# Side-chain changes in a minibinder against a lipocalin-like protein

The target, a lipocalin-like domain-containing protein from Lacihabitans (possibly one domain of it): MRLIGSYIFLLFQIASCNSNSDDMVYSKRDTILGKWQLFETCISPGNACVLRKVKDGVIIEFKANGEYLVSNSNKGDGAFECGGKYEVFEIQTNPSQQAIEFRPSCNKALWTHRLVFNENNTININPLCIEECRYTFKPVD

The starting binder, 68 residues long: QRPRVMSHEIQQLMSALQKLIQRYEQLKANGSSDDDIKKMLARVERAMARLAEYGEFQNDINKKRQQQ

In silico complex, binder last:
Amino acid sequence: MRLIGSYIFLLFQIASCNSNSDDMVYSKRDTILGKWQLFETCISPGNACVLRKVKDGVIIEFKANGEYLVSNSNKGDGAFECGGKYEVFEIQTNPSQQAIEFRPSCNKALWTHRLVFNENNTININPLCIEECRYTFKPVD
Amino acid sequence: QRPRVMSHEIQQLMSALQKLIQRYEQLKANGSSDDDIKKMLARVERAMARLAEYGEFQNDINKKRQQQ
């Protein structure tokens, strides 16, 4: 029965290897602190939002001192054009919600975003959009 | 007494809503199809609802900040 044993072993290896990037389990983080990279958006052109993968997305590092740093940003990226100061708020709704405010040092604006910790250990940092929008970040090292 | 300051985001969203309303009015004035007009009205209505929701969200944040 050597052939059956080898086949079962290969099936376990194939199944393990093919548990893929869309279903990846990221390291759990209990806080927003650390580095996060934009990797997926869902943005509405007027109807249902359109899901897109993001290559080389913006990276945001949240520090314990209330500062955030940004890399891979573009001019005009709003809250993420540059780093600055941030603050997280708990809003007591049912269910409760989190907000994050950004004060970038380069543009003097105040940006309000919705913050959601997802079950797959990604986070959404969503600006307030007139059409539907979602911006999904993965933890990075 | 100082007037209440809206966030930069809310001001941008109000401007975007005004542009959607103008486009809706243009479709009506140009005699576009009833289907196109109906779809554009639905977009305007959803945008108005979102803006109202975002105003309440920012008010809740402001209340939280005053408590802290």
């Amino acid at each position: 029965m050597r052939l059956i044993g080898s086949y079962i072993f290969l099936l376990f290896q194939i199944a393990s290897c093919n548990s893929n990037s869309d279903d990846m389990v990221y390291s759990k983080r209990d806080t927003i602190l650390g580095k996060w990279q934009l990797f997926e958006t869902c943005i509405s052109p007027g109807n249902a939002c359109v899901l897109r993968k993001v290559k080389d997305g913006v990276i945001i590092e949240f520090k314990a001192n209330g500062e955030y740093l940004v890399s891979n940003s573009n001019k005009g990226d709003g809250a993420f054009e540059c780093g600055g100061k941030y603050e997280v708020f708990e809003i007591q709704t049912n269910p409760s919600q989190q907000a994050i405010e950004f004060r970038p040092s380069c543009n003097k604006a105040l940006w309000t975003h919705r913050l959601v910790f997802n079950e797959n250990n990604t986070i959404n940092i969503n600006p307030l959009c007139i059409e539907e929008c979602r911006y999904t970040f993965k933890p990075v090292d | 007494q100082r007037p209440r300051v809206m966030s930069h985001e809310i001001q941008q969203l109000m401007s975007a809503l005004q542009k959607l309303i103008q486009r809706y009015e243009q479709l009506k004035a140009n005699g576009s199809s009833d289907d196109d007009i109906k779809k554009m009205l639905a977009r305007v209505e959803r945008a108005m609802a979102r803006l109202a929701e975002y105003g309440e969200f920012q008010n809740d944040i402001n209340k939280k900040r005053q408590q802290q």

Two binder helices cover the site. It includes a strand surface bearing the target's Phe89, Ile91, Trp111, Thr112 and Arg114, and loops running from Pro45 to Asn47 and from Leu128 to Glu132. All structures and binding outcomes here are computed predictions, not measurements.

Each candidate is made from, and compared with, the best design so far, called the template.

## R50M

As a result of R50M, predicted affinity drops. The binder's Arg50, in helix 2, hydrogen-bonds to the backbone of the target's Ile130 and lies against Glu131 and Glu132. Methionine only packs on Ile130, and a neutral side chain probably suits this acidic loop less well.

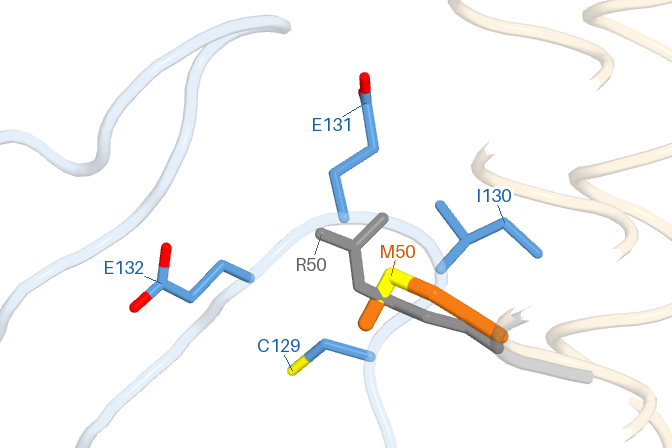
R50M near the target's Ile130, Glu131 and Glu132, with the old side chain gray, the new one orange and target residues blue. Here and below, any dashes link polar atoms that lie close in one sampled model; the discussion ignores those that don't recur across predictions.

## R43Y/I61S

What R43Y/I61S does is sharply reduce predicted binding. In helix 2, Arg43 forms a salt bridge with the target's Glu131, while Ile61 packs on its Phe89, Ile91 and Ala99. The candidate gives up both a charge and a hydrophobic side chain. It cannot be placed reliably on the target, and neither change can be singled out.

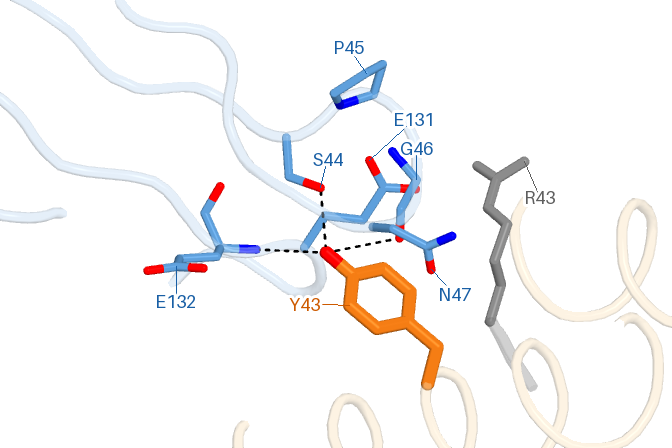
R43Y beside the target's Pro45, Gly46 and Glu131.

## E53Q

The E53Q variant should bind about as well as the template, which is kept. Glu53, in helix 2, pairs with the target's Arg114, whereas glutamine makes no lasting contact. This salt bridge appears to contribute little.

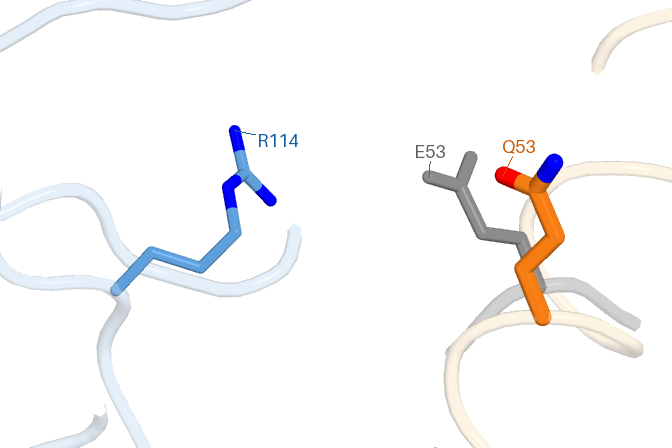
E53Q and the target's Arg114.

## E9Q

With E9Q, predicted binding comes out stronger, and this candidate becomes the template. In helix 1, glutamine packs on the target's Trp111 and Thr112 and hydrogen-bonds to the Thr112 backbone, just as glutamate does. Elsewhere, the binder's Arg50 leaves the target's Glu132.

These contacts do not explain the gain. Possibly a neutral amide is easier to shield from water than a charged carboxylate.

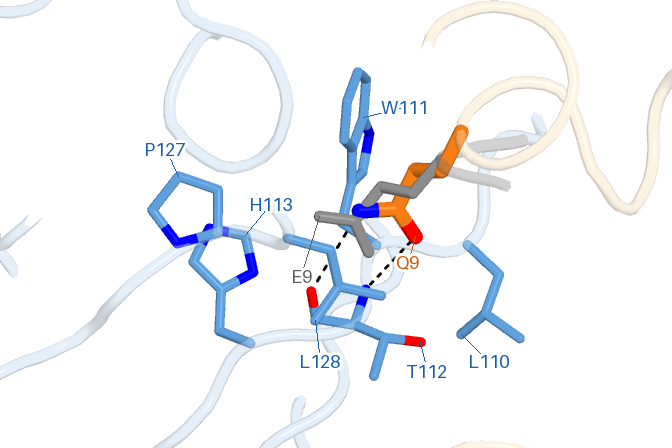
E9Q beside the target's Trp111 and Thr112.

## I61A

Given I61A, the model expects greatly diminished binding. The template's Ile61 packs on the target's Phe89 and Ala99, but alanine only grazes Phe89, Ile91 and Glu101. A lone methyl group is probably too small for this largely hydrophobic patch, even though the binder's Phe57 picks up contact with the target's Ile91.

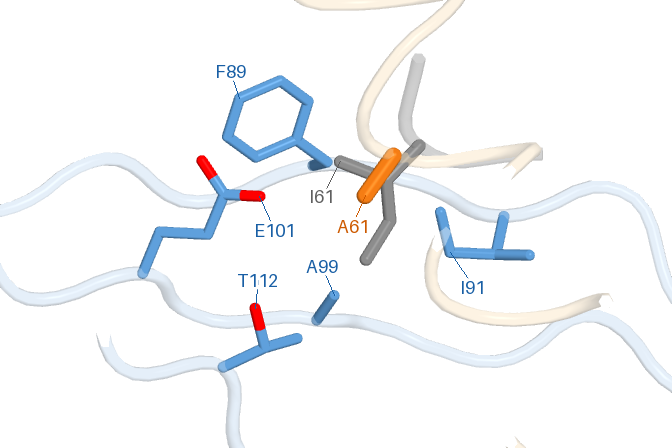
I61A among the target's Phe89, Ile91, Ala99 and Glu101.

## E53K

The predicted effect of E53K is neutral, so the template stays. Lysine loses the salt bridge to the target's Arg114 and finds no stable partner. That even a charge reversal is tolerated suggests this side chain can simply turn toward solvent.

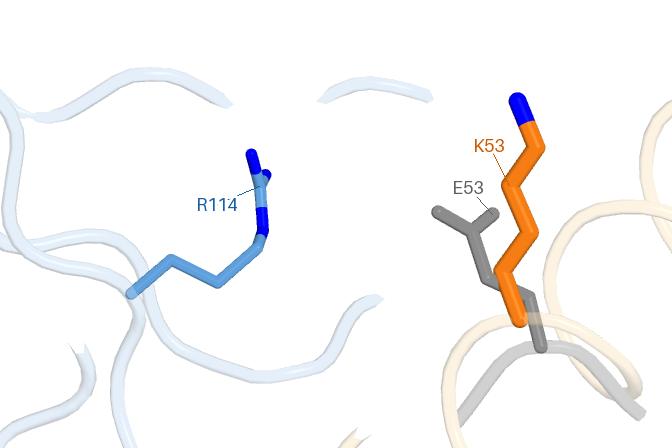
E53K and the target's Arg114.

## L13W

As a result of L13W, computed affinity falls. Leu13, in helix 1, rests on the target's Leu128, Cys129 and Ile130. Tryptophan keeps only Leu128, adding a hydrogen bond to its backbone, and the binder's Arg50 loses its bond to the target's Ile130. The large, rigid ring seems to fit this loop less snugly.

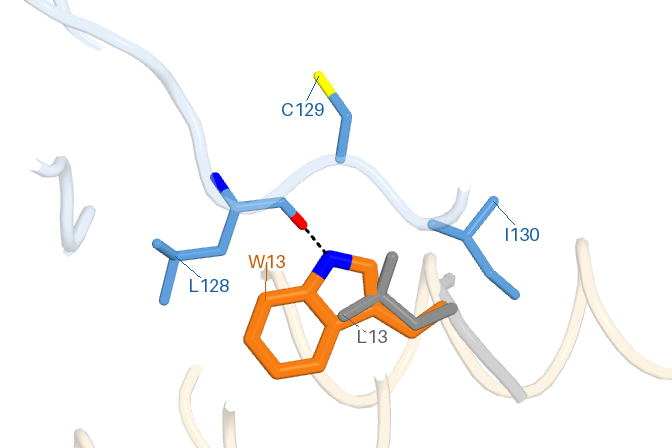
L13W against the target's Leu128, Cys129 and Ile130.

## D60S

D60S basically leaves predicted binding as it is, and is not carried forward. At this helix 2 position, serine packs on the target's Ile91 as aspartate does, and the binder's Ile61 also gains contact there. The negative charge appears unnecessary.

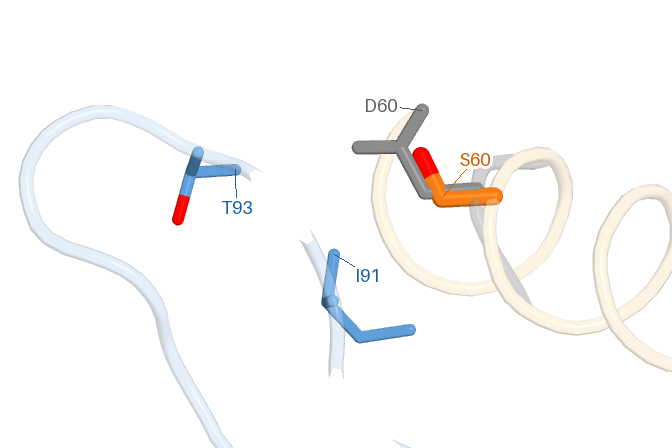
D60S near the target's Ile91 and Thr93.

## R43N

The R43N variant should bind far less tightly than the template. Arg43 hydrogen-bonds to the backbone of the target's Pro45, packs on Gly46 and forms a salt bridge with Glu131. Asparagine retains only Gly46, presumably lacking the reach and charge to link the two loops. New contacts from the binder's Phe57 and Lys64, to the target's Ile91 and Glu90 respectively, do not compensate.

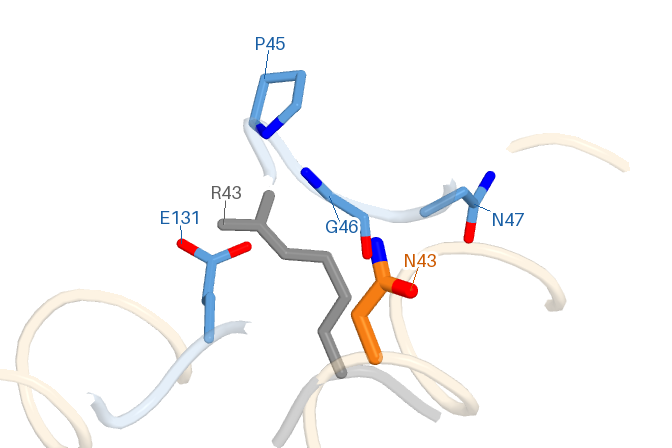
R43N near the target's Pro45, Gly46 and Glu131.

## Q9I/R50Y

With Q9I/R50Y, predicted binding comes out much weaker, and the model finds no trustworthy arrangement of the complex. Isoleucine has no side-chain group to replace Gln9's hydrogen bond to the target's Thr112. Tyrosine removes Arg50's charge from beside the target's Glu131. Either change, or both, could be responsible.

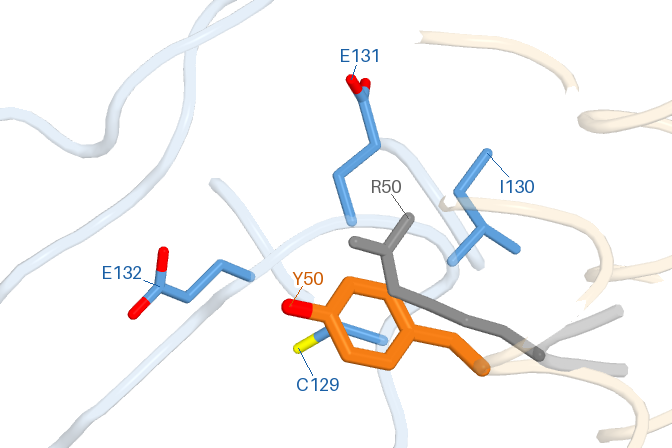
R50Y near the target's Ile130, Glu131 and Glu132.

## Y54D

Given Y54D, the model expects improved binding, and the change joins E9Q in the template. Tyr54, in helix 2, packs on the target's Leu128 and Cys129 and hydrogen-bonds to the Cys129 backbone. Aspartate keeps that bond and the Leu128 contact, and adds a salt bridge with Arg114.

The charge pair plausibly outweighs both the missing ring and the loss of the hydrogen bond from the binder's Arg50 to the target's Ile130.

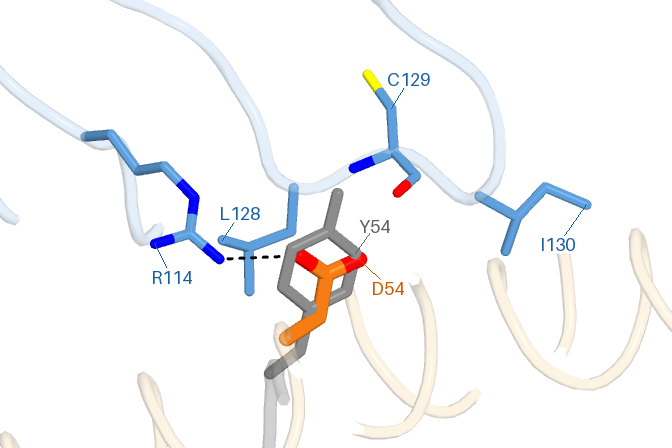
Y54D among the target's Arg114, Leu128 and Cys129.

## E56R

The effect of E56R on modelled binding is neutral, and the template is unchanged. Neither glutamate nor arginine at this helix 2 position holds a contact with the target, which likely explains the indifference to charge.

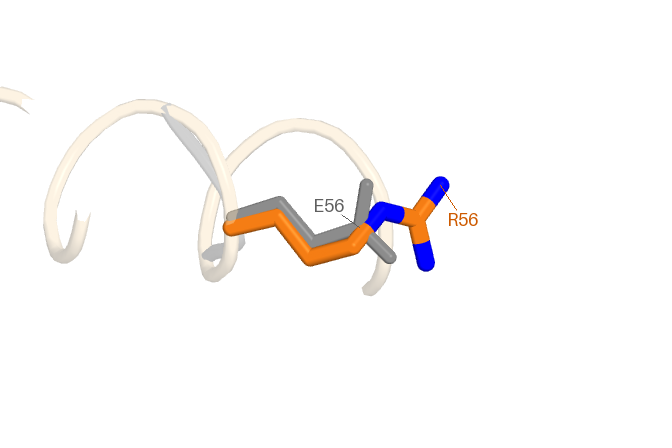
E56R, with the old binder laid onto the new pose and no target residue close enough to draw.

## E45Q

With E45Q, predicted affinity is neither gained nor lost, and the change is set aside. The binder's position 45, also in helix 2, has no persistent target partner as either acid or amide.

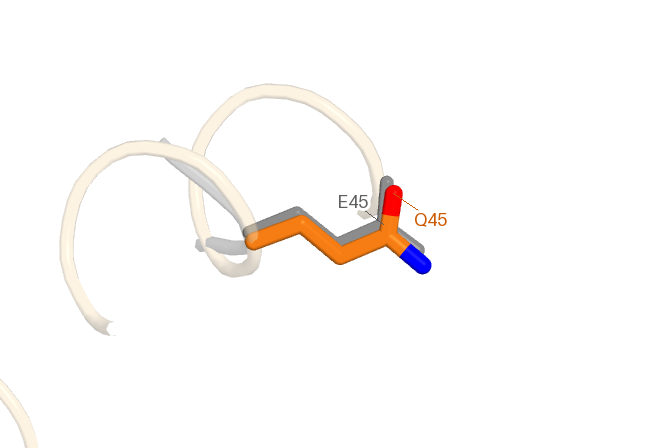
E45Q, with no target residue near enough to show.

## E56R/I61V

What E56R/I61V does is boost predicted binding, and both changes enter the template. Arg56 again engages nothing on the target. Val61 keeps isoleucine's contacts with the target's Phe89, Ile91 and Glu101, and trades Ala99 for Thr112. The binder's Gln58 and Arg65 gain packing on the target's Thr112 and Phe89 respectively.

Because E56R alone is neutral on the same template, I61V is the likely cause. Valine may let the helix settle closer while still covering the patch that alanine underfills.

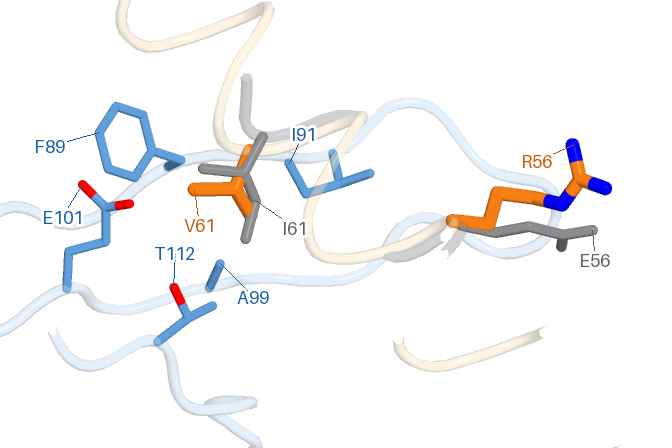
I61V in the E56R/I61V candidate, with the target's Phe89, Ile91, Ala99, Glu101 and Thr112.

## V5P

The V5P variant should bind about as well as the template, so valine stays. Position 5 lies in the loop before helix 1, where neither residue steadily touches the target. Proline's stiffer backbone seems to matter little here.

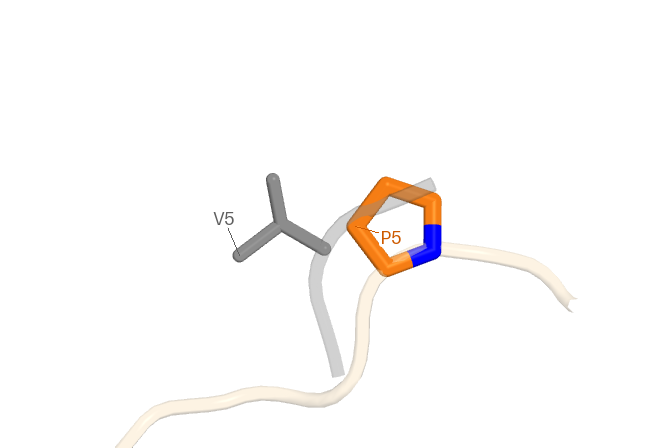
V5P, with no target residue within drawing range.

## L13F/D54V

With L13F/D54V, computed binding comes out far weaker, and the template is retained. Phe13 packs on the target's Cys129 and Ile130 but loses Leu128. Val54 still touches Leu128 but gives up the Arg114 salt bridge and the hydrogen bond to Cys129.

The binder's Glu53 pairs with the target's Arg114 instead, without rescuing the candidate. Both changes remove contacts, and their shares of the loss cannot be separated.

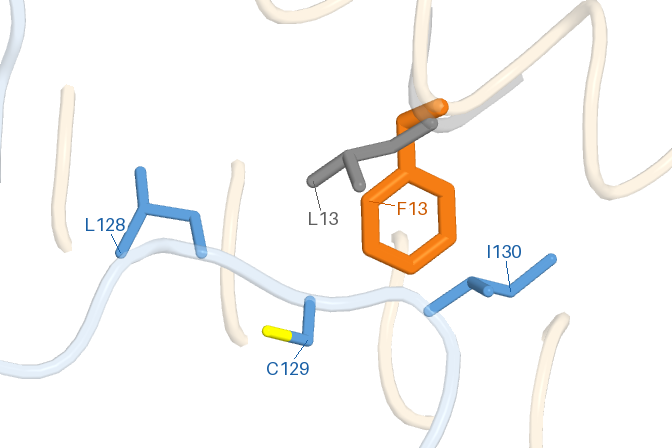
L13F against the target's Leu128, Cys129 and Ile130.

## The resulting design

The best design overall carries E9Q/Y54D/E56R/I61V: QRPRVMSHQIQQLMSALQKLIQRYEQLKANGSSDDDIKKMLARVERAMARLAEDGRFQNDVNKKRQQQ

It is predicted to bind far better than the starting binder, with a confidently modelled interface.

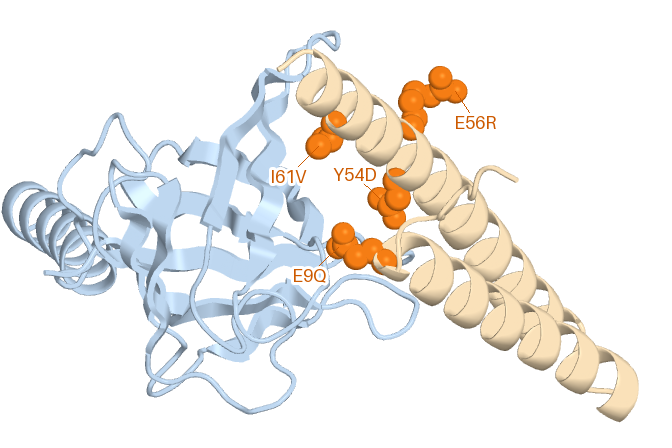
The whole final complex, with the target pale blue, the binder pale orange and side chains that differ from the start as orange spheres.

## What this target wants from a binder

The predictions favor complementary charges around the target's Leu128 to Glu132 loop. Long, positive arginines at binder positions 43 and 50 suit its acidic end, and aspartate at 54 reaches both the target's Arg114 and the Cys129 backbone. At binder position 9, they favor a neutral glutamine that can hydrogen-bond to the target's Thr112.

For packing, they favor moderately sized aliphatic side chains: leucine at binder position 13 against that same loop, and valine at 61 against the target's Phe89 and Ile91. The binder's Phe57 also packs broadly across the strands, though it is never varied. Binder positions 5, 45, 53, 56 and 60 tolerate the changes tried.

The model argues against removing either arginine, shrinking position 61 to alanine or enlarging position 13 to tryptophan. Ser61, Ile9, Phe13 and Val54 also warrant caution in the binder, although each appears only alongside a second change.